# Nanobody substitutions against a bacterial DUF4440 domain

An aspartate sat midway along a helix at this site, with glutamates on either side and a hydrophobic strip of methionine, leucine and alanine beside it. The target was a bacterial DUF4440 domain-containing protein, and the binder was a nanobody. All structures and binding effects here were computed rather than measured, so they may be mistaken.

Target sequence: MFFTKNKKNVRTFFLITLFATGMLINATAQNHNSEMEAQIKKVILDAEKAAAERNTEALEQLLHQDYRVIANRFKGSTGTTIMSREMYLDLMEAGKIGGTPYATDFKNILVHDHTATVELLWKANGKAAMHKFLALVQDENNQWKIISDVPVVL

Starting nanobody: QVQLQESGGGLVQPGGSLRLSCAASGRTISDASGSWFRQAPGKEREFVAVANGDGGSTFYADSVQGRFTVSRDDAKNTVYLQMNSLKPEDTAVYYCAIQAKTPSGRREKYWGQGTQVTVSA

Computed backbone of the complex, before any changes:
Amino acid sequence: MFFTKNKKNVRTFFLITLFATGMLINATAQNHNSEMEAQIKKVILDAEKAAAERNTEALEQLLHQDYRVIANRFKGSTGTTIMSREMYLDLMEAGKIGGTPYATDFKNILVHDHTATVELLWKANGKAAMHKFLALVQDENNQWKIISDVPVVL
Amino acid sequence: QVQLQESGGGLVQPGGSLRLSCAASGRTISDASGSWFRQAPGKEREFVAVANGDGGSTFYADSVQGRFTVSRDDAKNTVYLQMNSLKPEDTAVYYCAIQAKTPSGRREKYWGQGTQVTVSA
Repeated sequence: MFFTKNKKNVRTFFLITLFATGMLINATAQNHNSEMEAQIKKVILDAEKAAAERNTEALEQLLHQDYRVIANRFKGSTGTTIMSREMYLDLMEAGKIGGTPYATDFKNILVHDHTATVELLWKANGKAAMHKFLALVQDENNQWKIISDVPVVL
Repeated sequence: QVQLQESGGGLVQPGGSLRLSCAASGRTISDASGSWFRQAPGKEREFVAVANGDGGSTFYADSVQGRFTVSRDDAKNTVYLQMNSLKPEDTAVYYCAIQAKTPSGRREKYWGQGTQVTVSA
């Protein structure tokens, strides 16, 4: 009788512990996804601040080494231009691009494993100025880096 | 160890043409961004043109668009600037720049010593 009562208490405790452990695992997974989104947003916002200041040293740290801007029919052009990280940073140092602060409105963030895609709007003077599609990857040190930027001027 | 040697500068009348060359040594530049900058007396260095190594994309400053052409010959490890319809305001020292990456992805930037272009009646 006493031994059977102790087994029921152990089984009840085990089931409660397993349920609580399951809830903790799920809560940890949701926090991990929220942390990844926050890291991705921070990388993007830091890169936008660096671009507004034309701080190419800071920007180099946030861009993947194989970063590309893919400008398709940009500002009424008829073709596709692919700008390497090196060319992008050269043009920024030269004052040809960058130097404009925008307000960012994140529309969609999709994280899968070590890769993310982001849709956002840049706003200036209360109006949408540019629609952007970004890709990000984690590097070998698990740091999120921007690897592509597909801008659409509105 | 990477060296850039500009050549082809000189004195030219308004409306004339010059072709600048930038020969690189100590590194292959086919995967690098090759660019031209200029600096007039008392002014900051300004961007002129760039040729990308990954497909021949080019960009120009608004002031030279349609008059200047940047090109490259990767077999000769050389970047060129063809300057047509030259104006007095094009008078400057012209600098070649190469922006590349190391195998680890770190950015490297190299400058030439410059070549003088003078456009004068």

Nanobody numbering is sequential along the chain. Every substitution was made in the nanobody, and each trial was compared with the template, meaning the best design up to that point.

## CDR2 and CDR3 across the site

Trial 1, p.Phe59Leu + p.Arg106Trp, came out behind in the prediction. Phe59 in CDR2 had rested against the target's Thr81, Met83, Met87 and Leu91, whereas Arg106 in CDR3 only grazed Glu60 and Arg85. The variant could not be placed reliably. Leucine may have covered less of the hydrophobic patch, but the bulky tryptophan could also have been responsible.

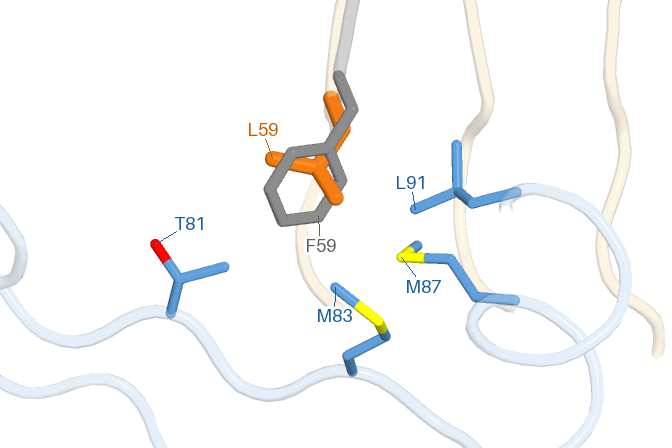
The p.Phe59Leu substitution near target Thr81, Met83, Met87 and Leu91, with the old side chain gray, the new one orange and target residues blue. In every panel, a dashed line is a polar contact in that particular model; a bond that most other predictions lack is treated as absent in the text.

The predicted effect of trial 2, p.Lys101Ser + p.Ser104Asn, was negative. Lys101 in CDR3 had formed a salt bridge with the target's Asp66, hydrogen-bonded to the Gln65 backbone and packed against Glu86, though it lay near the like-charged Arg68. Ser104 hardly reached Gln65. No dependable pose emerged, perhaps because serine lacks lysine's reach and charge.

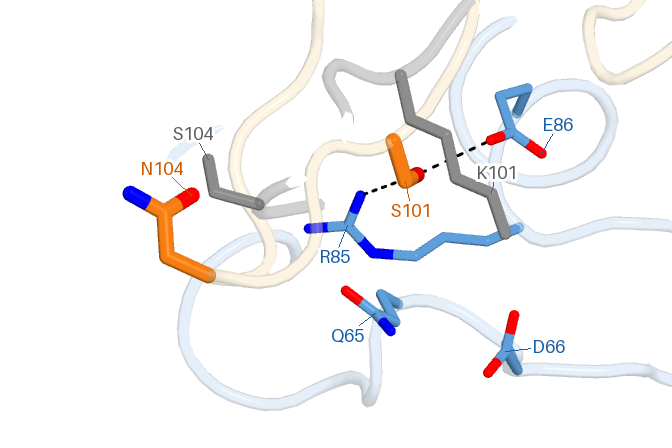
The p.Lys101Ser + p.Ser104Asn pair near target Gln65, Asp66, Arg85 and Glu86.

With p.Val50His + p.Asn52His in trial 3, the modelled interface improved. Both CDR2 residues had touched the target's Met87, and Asn52 had hydrogen-bonded to Ser84 and the Ile82 backbone. The pose now shifted, and both histidines hydrogen-bonded to Asp90. His50 also packed against that aspartate, and His52 against Glu86 and Met87.

Elsewhere, the binder's Arg107 gained salt bridges to Glu86 and Asp90, and Lys109 packed against Glu93, while Phe47 left Leu91 and Gln99 left Glu86. Histidine can donate a hydrogen bond to a carboxylate while offering a flat packing surface, which plausibly suited this helix. The pair was carried forward, with neither substitution tested alone.

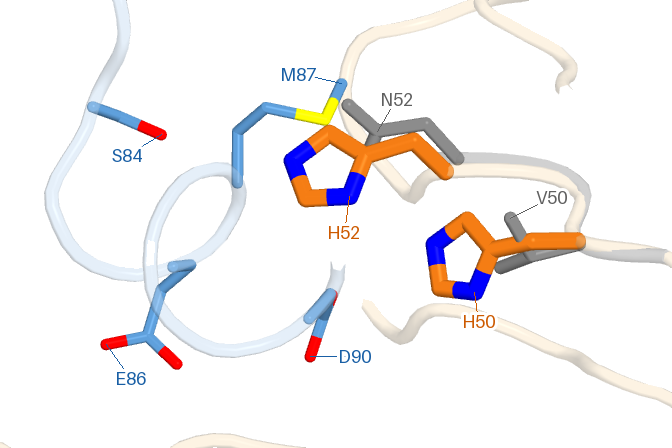
The p.Val50His + p.Asn52His pair near target Ser84, Glu86, Met87 and Asp90, with the old binder laid onto the new pose.

## CDR3 and the acidic patch

In trial 4, p.Arg107Leu, the modelled interface deteriorated sharply. Arg107 in CDR3 had made salt bridges with the target's Glu86, Asp90 and Glu93, packed against Glu60, Glu86 and Leu89, and hydrogen-bonded to Glu60 through its own backbone. The leucine variant had no trustworthy placement, suggesting that this template relied on the arginine's charge pairing.

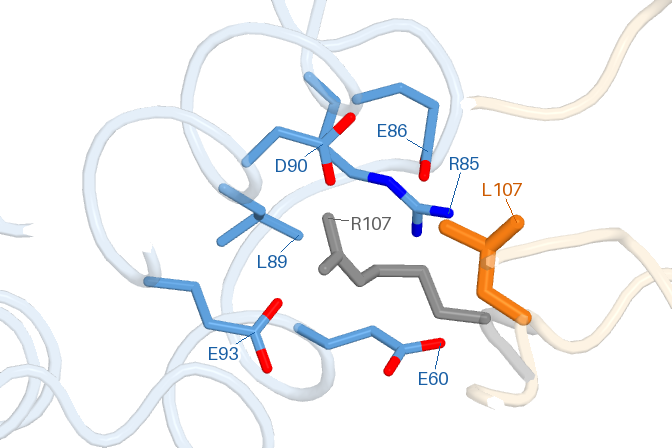
The p.Arg107Leu variant laid onto the earlier pose, near target Glu60, Glu86, Asp90 and Glu93.

Trial 5, p.Phe59Tyr + p.Arg107Gln + p.Lys109Leu, finished far behind in the prediction. Since the shift, Phe59 had lain against the target's Met87, Asp90, Leu91 and Ala94, while Lys109 in CDR3 paired with Glu93. The substitutions added a hydroxyl at a largely hydrophobic patch and removed positive charges facing the acids. Either could explain why the pose became uncertain.

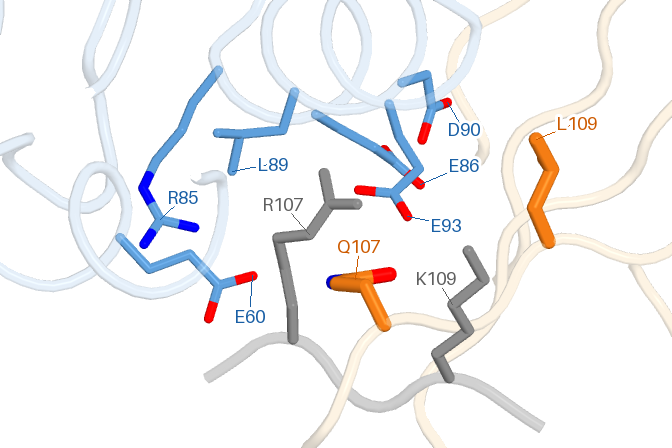
The p.Arg107Gln and p.Lys109Leu substitutions near target Glu60, Glu86, Asp90 and Glu93.

For trial 6, p.Arg107Leu + p.Lys109Arg, the predicted effect was strongly negative. Arginine preserved the charge at position 109, where lysine had paired with the target's Glu93, but no credible pose resulted. Evidently it could not make up for the loss of Arg107's salt bridges.

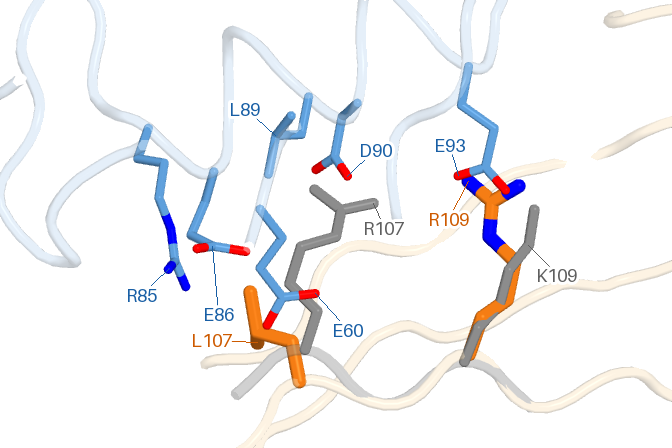
The p.Arg107Leu + p.Lys109Arg variant laid onto the earlier pose, near target Glu86, Asp90 and Glu93.

Trial 7, p.Ser104Asn, left the prediction essentially unchanged. Serine and asparagine alike only brushed the target's Gln65, and although Lys109 stopped packing against Glu93, that made little difference. The substitution was not kept. Its neutrality pointed toward Lys101 as the costlier loss in trial 2, though the template had differed then.

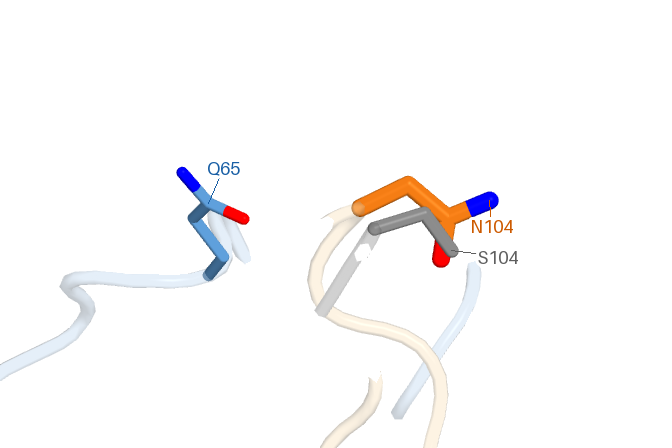
The p.Ser104Asn substitution beside target Gln65.

Trial 8 introduced p.Arg107Met, and the modelled interface deteriorated greatly. Methionine offers much of arginine's length and flexibility but cannot form its salt bridges to the target's Glu86, Asp90 and Glu93. The binder's placement was again unreliable, so a long side chain alone seemed insufficient in this template.

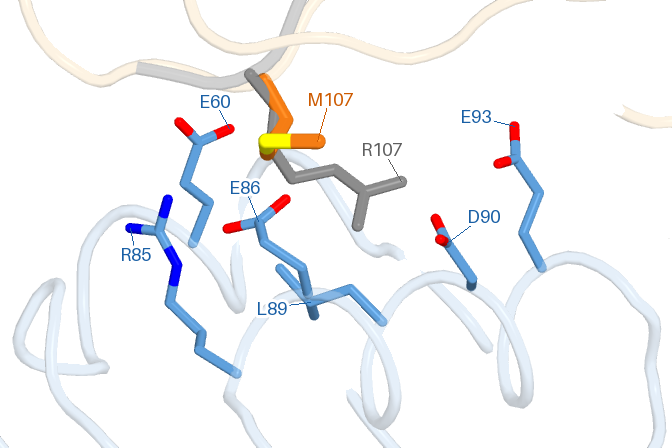
The p.Arg107Met variant laid onto the earlier pose, near target Glu86, Leu89, Asp90 and Glu93.

## The helix face around Asp90

The predicted effect of p.His50Arg + p.Phe59Tyr + p.Arg107Ile, trial 9, was heavily negative. His50 had packed against and hydrogen-bonded to the target's Asp90. Arginine could in principle pair with that acid, but it is much longer, and it arrived alongside an altered Phe59 and the loss of Arg107's charge. With no settled pose, the effects could not be separated.

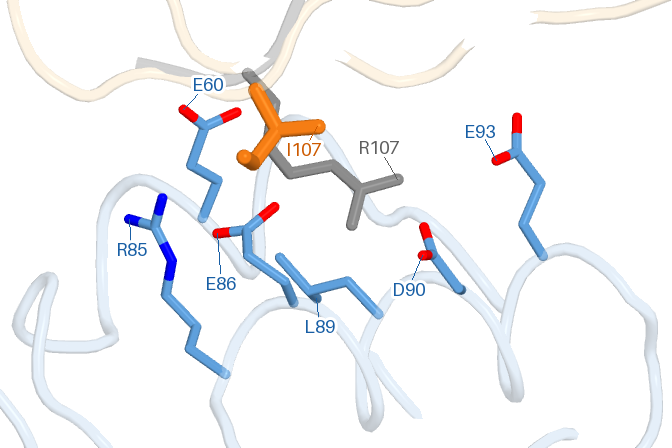
The p.Arg107Ile substitution near target Glu86, Asp90 and Glu93, with the variant laid onto the earlier pose.

Trial 10, p.Phe59Ile, fell far behind in the prediction. The phenyl ring had spanned the target's Met87, Asp90, Leu91 and Ala94, and replacing it was enough to leave the pose in doubt. Isoleucine is also hydrophobic, so the ring's breadth and flat shape probably mattered.

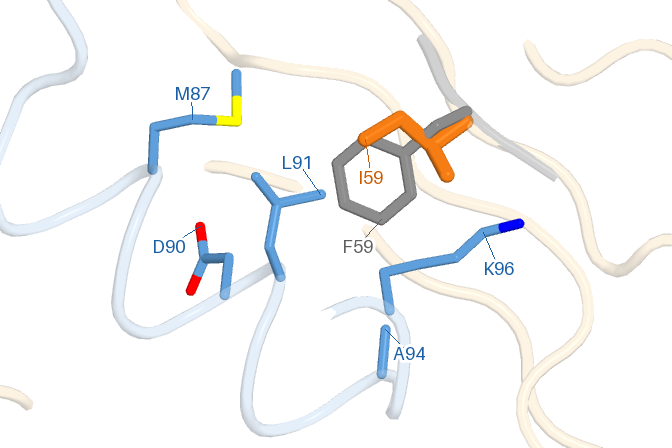
The p.Phe59Ile variant laid onto the earlier pose, near target Met87, Asp90, Leu91 and Ala94.

Under p.Gly55Arg + p.Arg107Leu in trial 11, the modelled interface deteriorated severely. Gly55 in CDR2 had no consistent contact with the target, while Arg107 had engaged its acidic patch. No convincing complex was obtained, so adding a charge at position 55 apparently did not replace the one removed from CDR3.

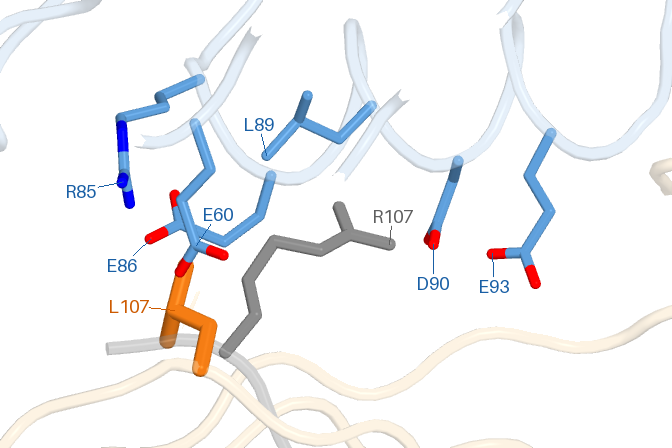
The p.Arg107Leu substitution near target Glu60, Glu86, Asp90 and Glu93.

Trial 12, p.Gln99Lys, came out ahead in the prediction. Gln99 in CDR3 had only skimmed the target's Asp90 and Glu93, whereas lysine formed salt bridges with both. These acids lie about a helical turn apart, which likely let a single flexible cation serve them together. The binder's Lys101 also gained a salt bridge to Glu86, while Arg107 lost contact with Glu86 and Ser33 lost its hydrogen bond to Asp90. Lys99 joined the template.

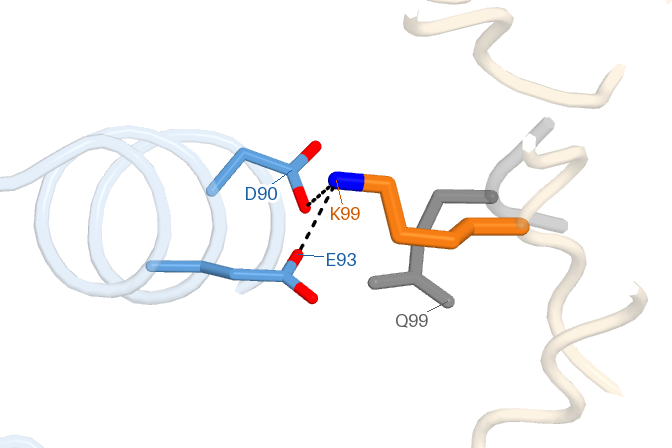
The p.Gln99Lys substitution beside target Asp90 and Glu93.

In trial 13, p.Asp54Glu + p.Arg107Leu + p.Lys109Arg had a large negative predicted effect. Asp54 in CDR2 had scarcely touched the target's Met87, Arg107 still paired with Asp90, and Lys109 paired with Glu93. The model found no reliable arrangement. Although the substitutions at 54 and 109 conserved charge, having Lys99 was not enough to support this combination.

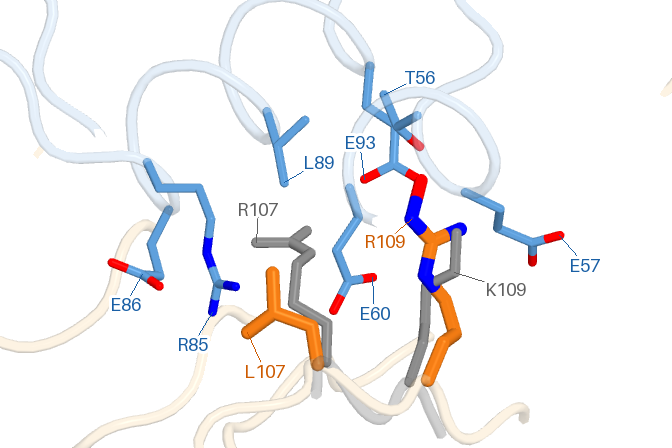
The p.Arg107Leu and p.Lys109Arg substitutions near target Glu60, Glu86, Leu89 and Glu93.

Trial 14, p.Phe59Asp + p.Arg107Met + p.Lys109His, also ended far behind in the prediction. An acid replaced the ring that had lain against the target's Leu91 and Asp90, and the cations pairing with Asp90 and Glu93 gave way to neutral or mostly neutral residues. Lost packing and poorer charge matching may both have contributed to the unresolved pose.

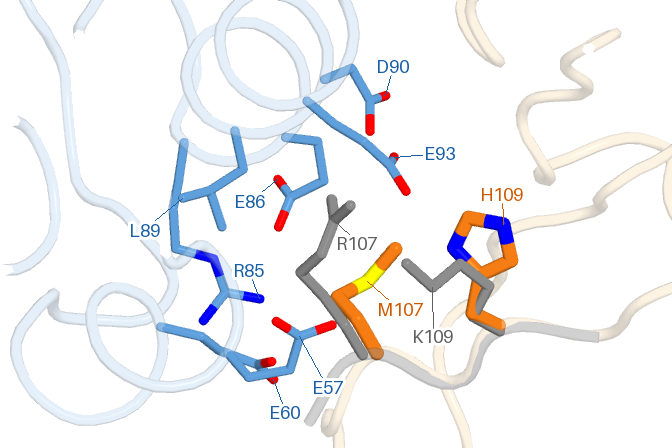
The p.Arg107Met and p.Lys109His substitutions near target Glu60, Asp90 and Glu93, with the variant laid onto the earlier pose.

With p.Ser57Gly + p.Phe59Leu in trial 15, the modelled interface deteriorated markedly. Leu59 kept contact with the target's Leu91 but lost Met87, Asp90 and Ala94, and Gly57 gave up serine's faint touch on Met87. Ser33 regained its hydrogen bond to Asp90 and Arg107 its packing on Glu86, without rescuing the design. The reduced coverage fitted a preference for the phenyl ring, although glycine might also have loosened CDR2.

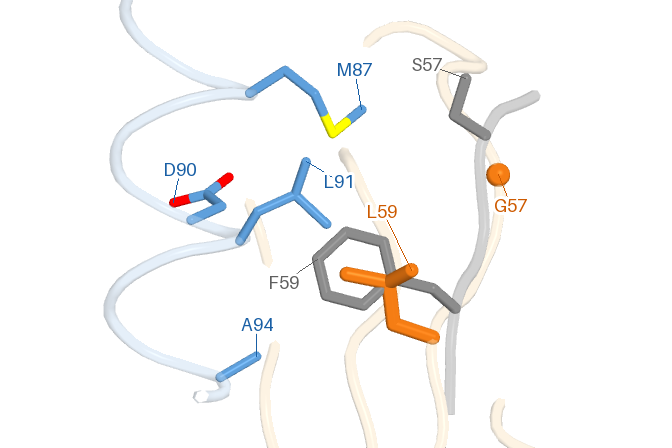
The p.Ser57Gly + p.Phe59Leu pair near target Met87, Asp90, Leu91 and Ala94.

## The loops facing Glu60 and Asp90

Trial 16 combined p.His50Asn + p.Gly53Pro + p.Arg107Leu, and the predicted effect was positive. Leu107 kept the backbone hydrogen bond and packing with the target's Glu60, trading Leu89 and the Asp90 salt bridge for packing against Arg85 and Glu86. Asn50 still touched Asp90, without histidine's hydrogen bond. His52 gained packing on Asp90 and a hydrogen bond to the Met87 backbone, and Ser33 again hydrogen-bonded to Asp90. Phe59 lost Met87, and Lys101 lost its salt bridge to Glu86.

Pro53 made no steady contact but may have stiffened CDR2. Because leucine at 107 had fared badly before, even alongside Lys99, its tolerance here probably depended on the accompanying substitutions. None could be credited alone, and all three entered the template.

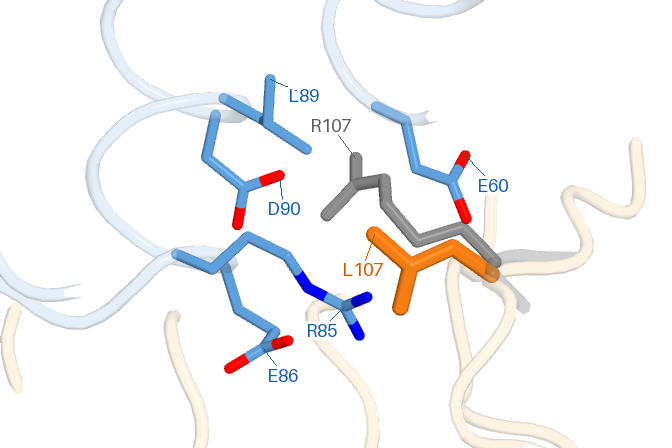
The p.Arg107Leu substitution near target Glu60, Arg85, Glu86, Leu89 and Asp90.

Trial 17, p.Asn50Val, came out behind in the prediction. Valine packed against the target's Asp90 as asparagine had, but His52 lost its packing there and its hydrogen bond to the Met87 backbone. Phe59 exchanged Asp90 for Met87. A branched, nonpolar residue may have seated its neighbours less well around the aspartate.

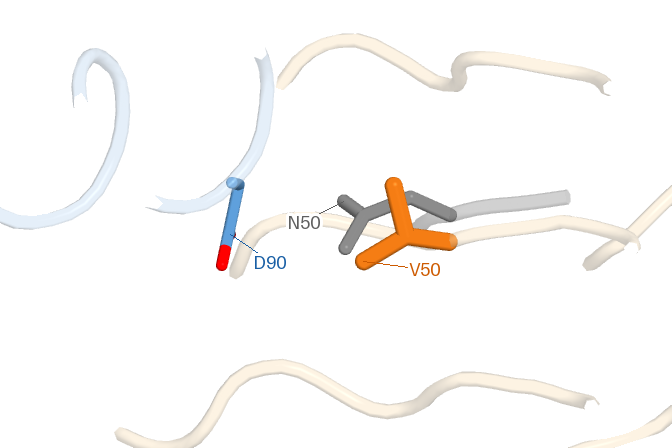
The p.Asn50Val substitution beside target Asp90.

The predicted effect of trial 18, p.Ser33Gln + p.Arg106Tyr + p.Lys109Ala, was strongly negative. Ser33 in CDR1 had hydrogen-bonded to the target's Asp90, Lys109 had paired with Glu93, and Arg106 had only brushed Glu60. The variant lacked a dependable pose. Crowding near Asp90 and the missing salt bridge were plausible causes, though the tyrosine could not be excluded.

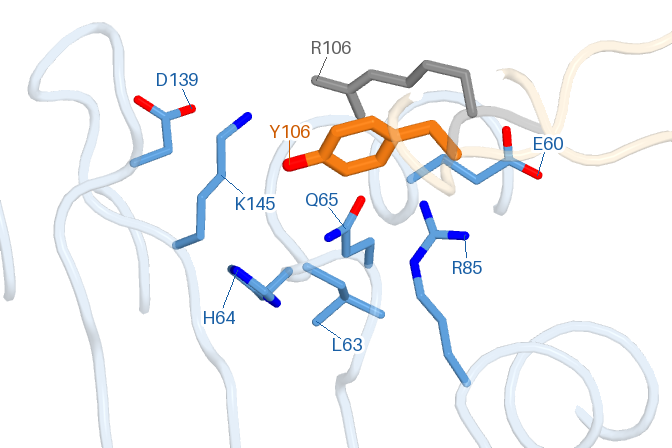
The p.Arg106Tyr substitution near target Glu60, Gln65 and Arg85.

## The whole interface

The best design came from trial 16 and carried p.Val50Asn + p.Asn52His + p.Gly53Pro + p.Gln99Lys + p.Arg107Leu. It was far ahead of the start in the prediction, with moderate confidence in its modelled interface.

Final nanobody: QVQLQESGGGLVQPGGSLRLSCAASGRTISDASGSWFRQAPGKEREFVANAHPDGGSTFYADSVQGRFTVSRDDAKNTVYLQMNSLKPEDTAVYYCAIKAKTPSGRLEKYWGQGTQVTVSA

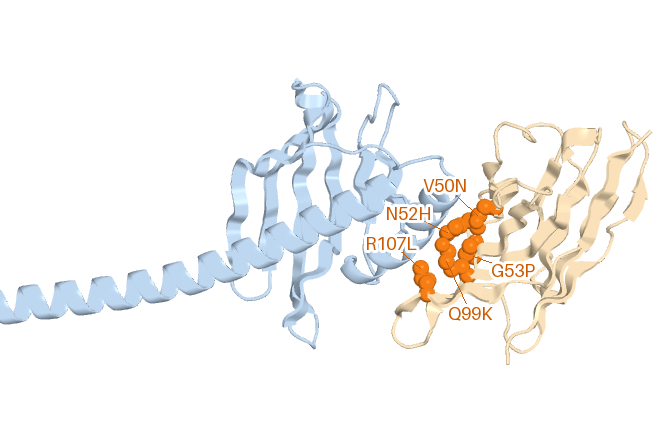
The final complex, with the target pale blue, the binder pale orange and side chains that differ from the start as orange spheres.

## What this target wants from a binder

The predictions favored surrounding the target's Asp90 with hydrogen-bond donors, Ser33 and His52, alongside a compact polar Asn50. They favored Lys99 bridging Asp90 and Glu93, with Lys109 also meeting Glu93. The target's Leu91 and Ala94 suited a broad aromatic ring at binder position 59. Framework residues completed the modelled interface, with Phe37 against Glu93, Phe47 against Ala94, and Asp62 and the Tyr60 backbone engaging Lys96.

The predictions argued against replacing Phe59, restoring valine at 50, or removing cations facing the acids without compensation. Position 107 depended on context: arginine was favored in the earlier templates, and leucine came out ahead only when introduced with Asn50 and Pro53 in a binder already carrying Lys99.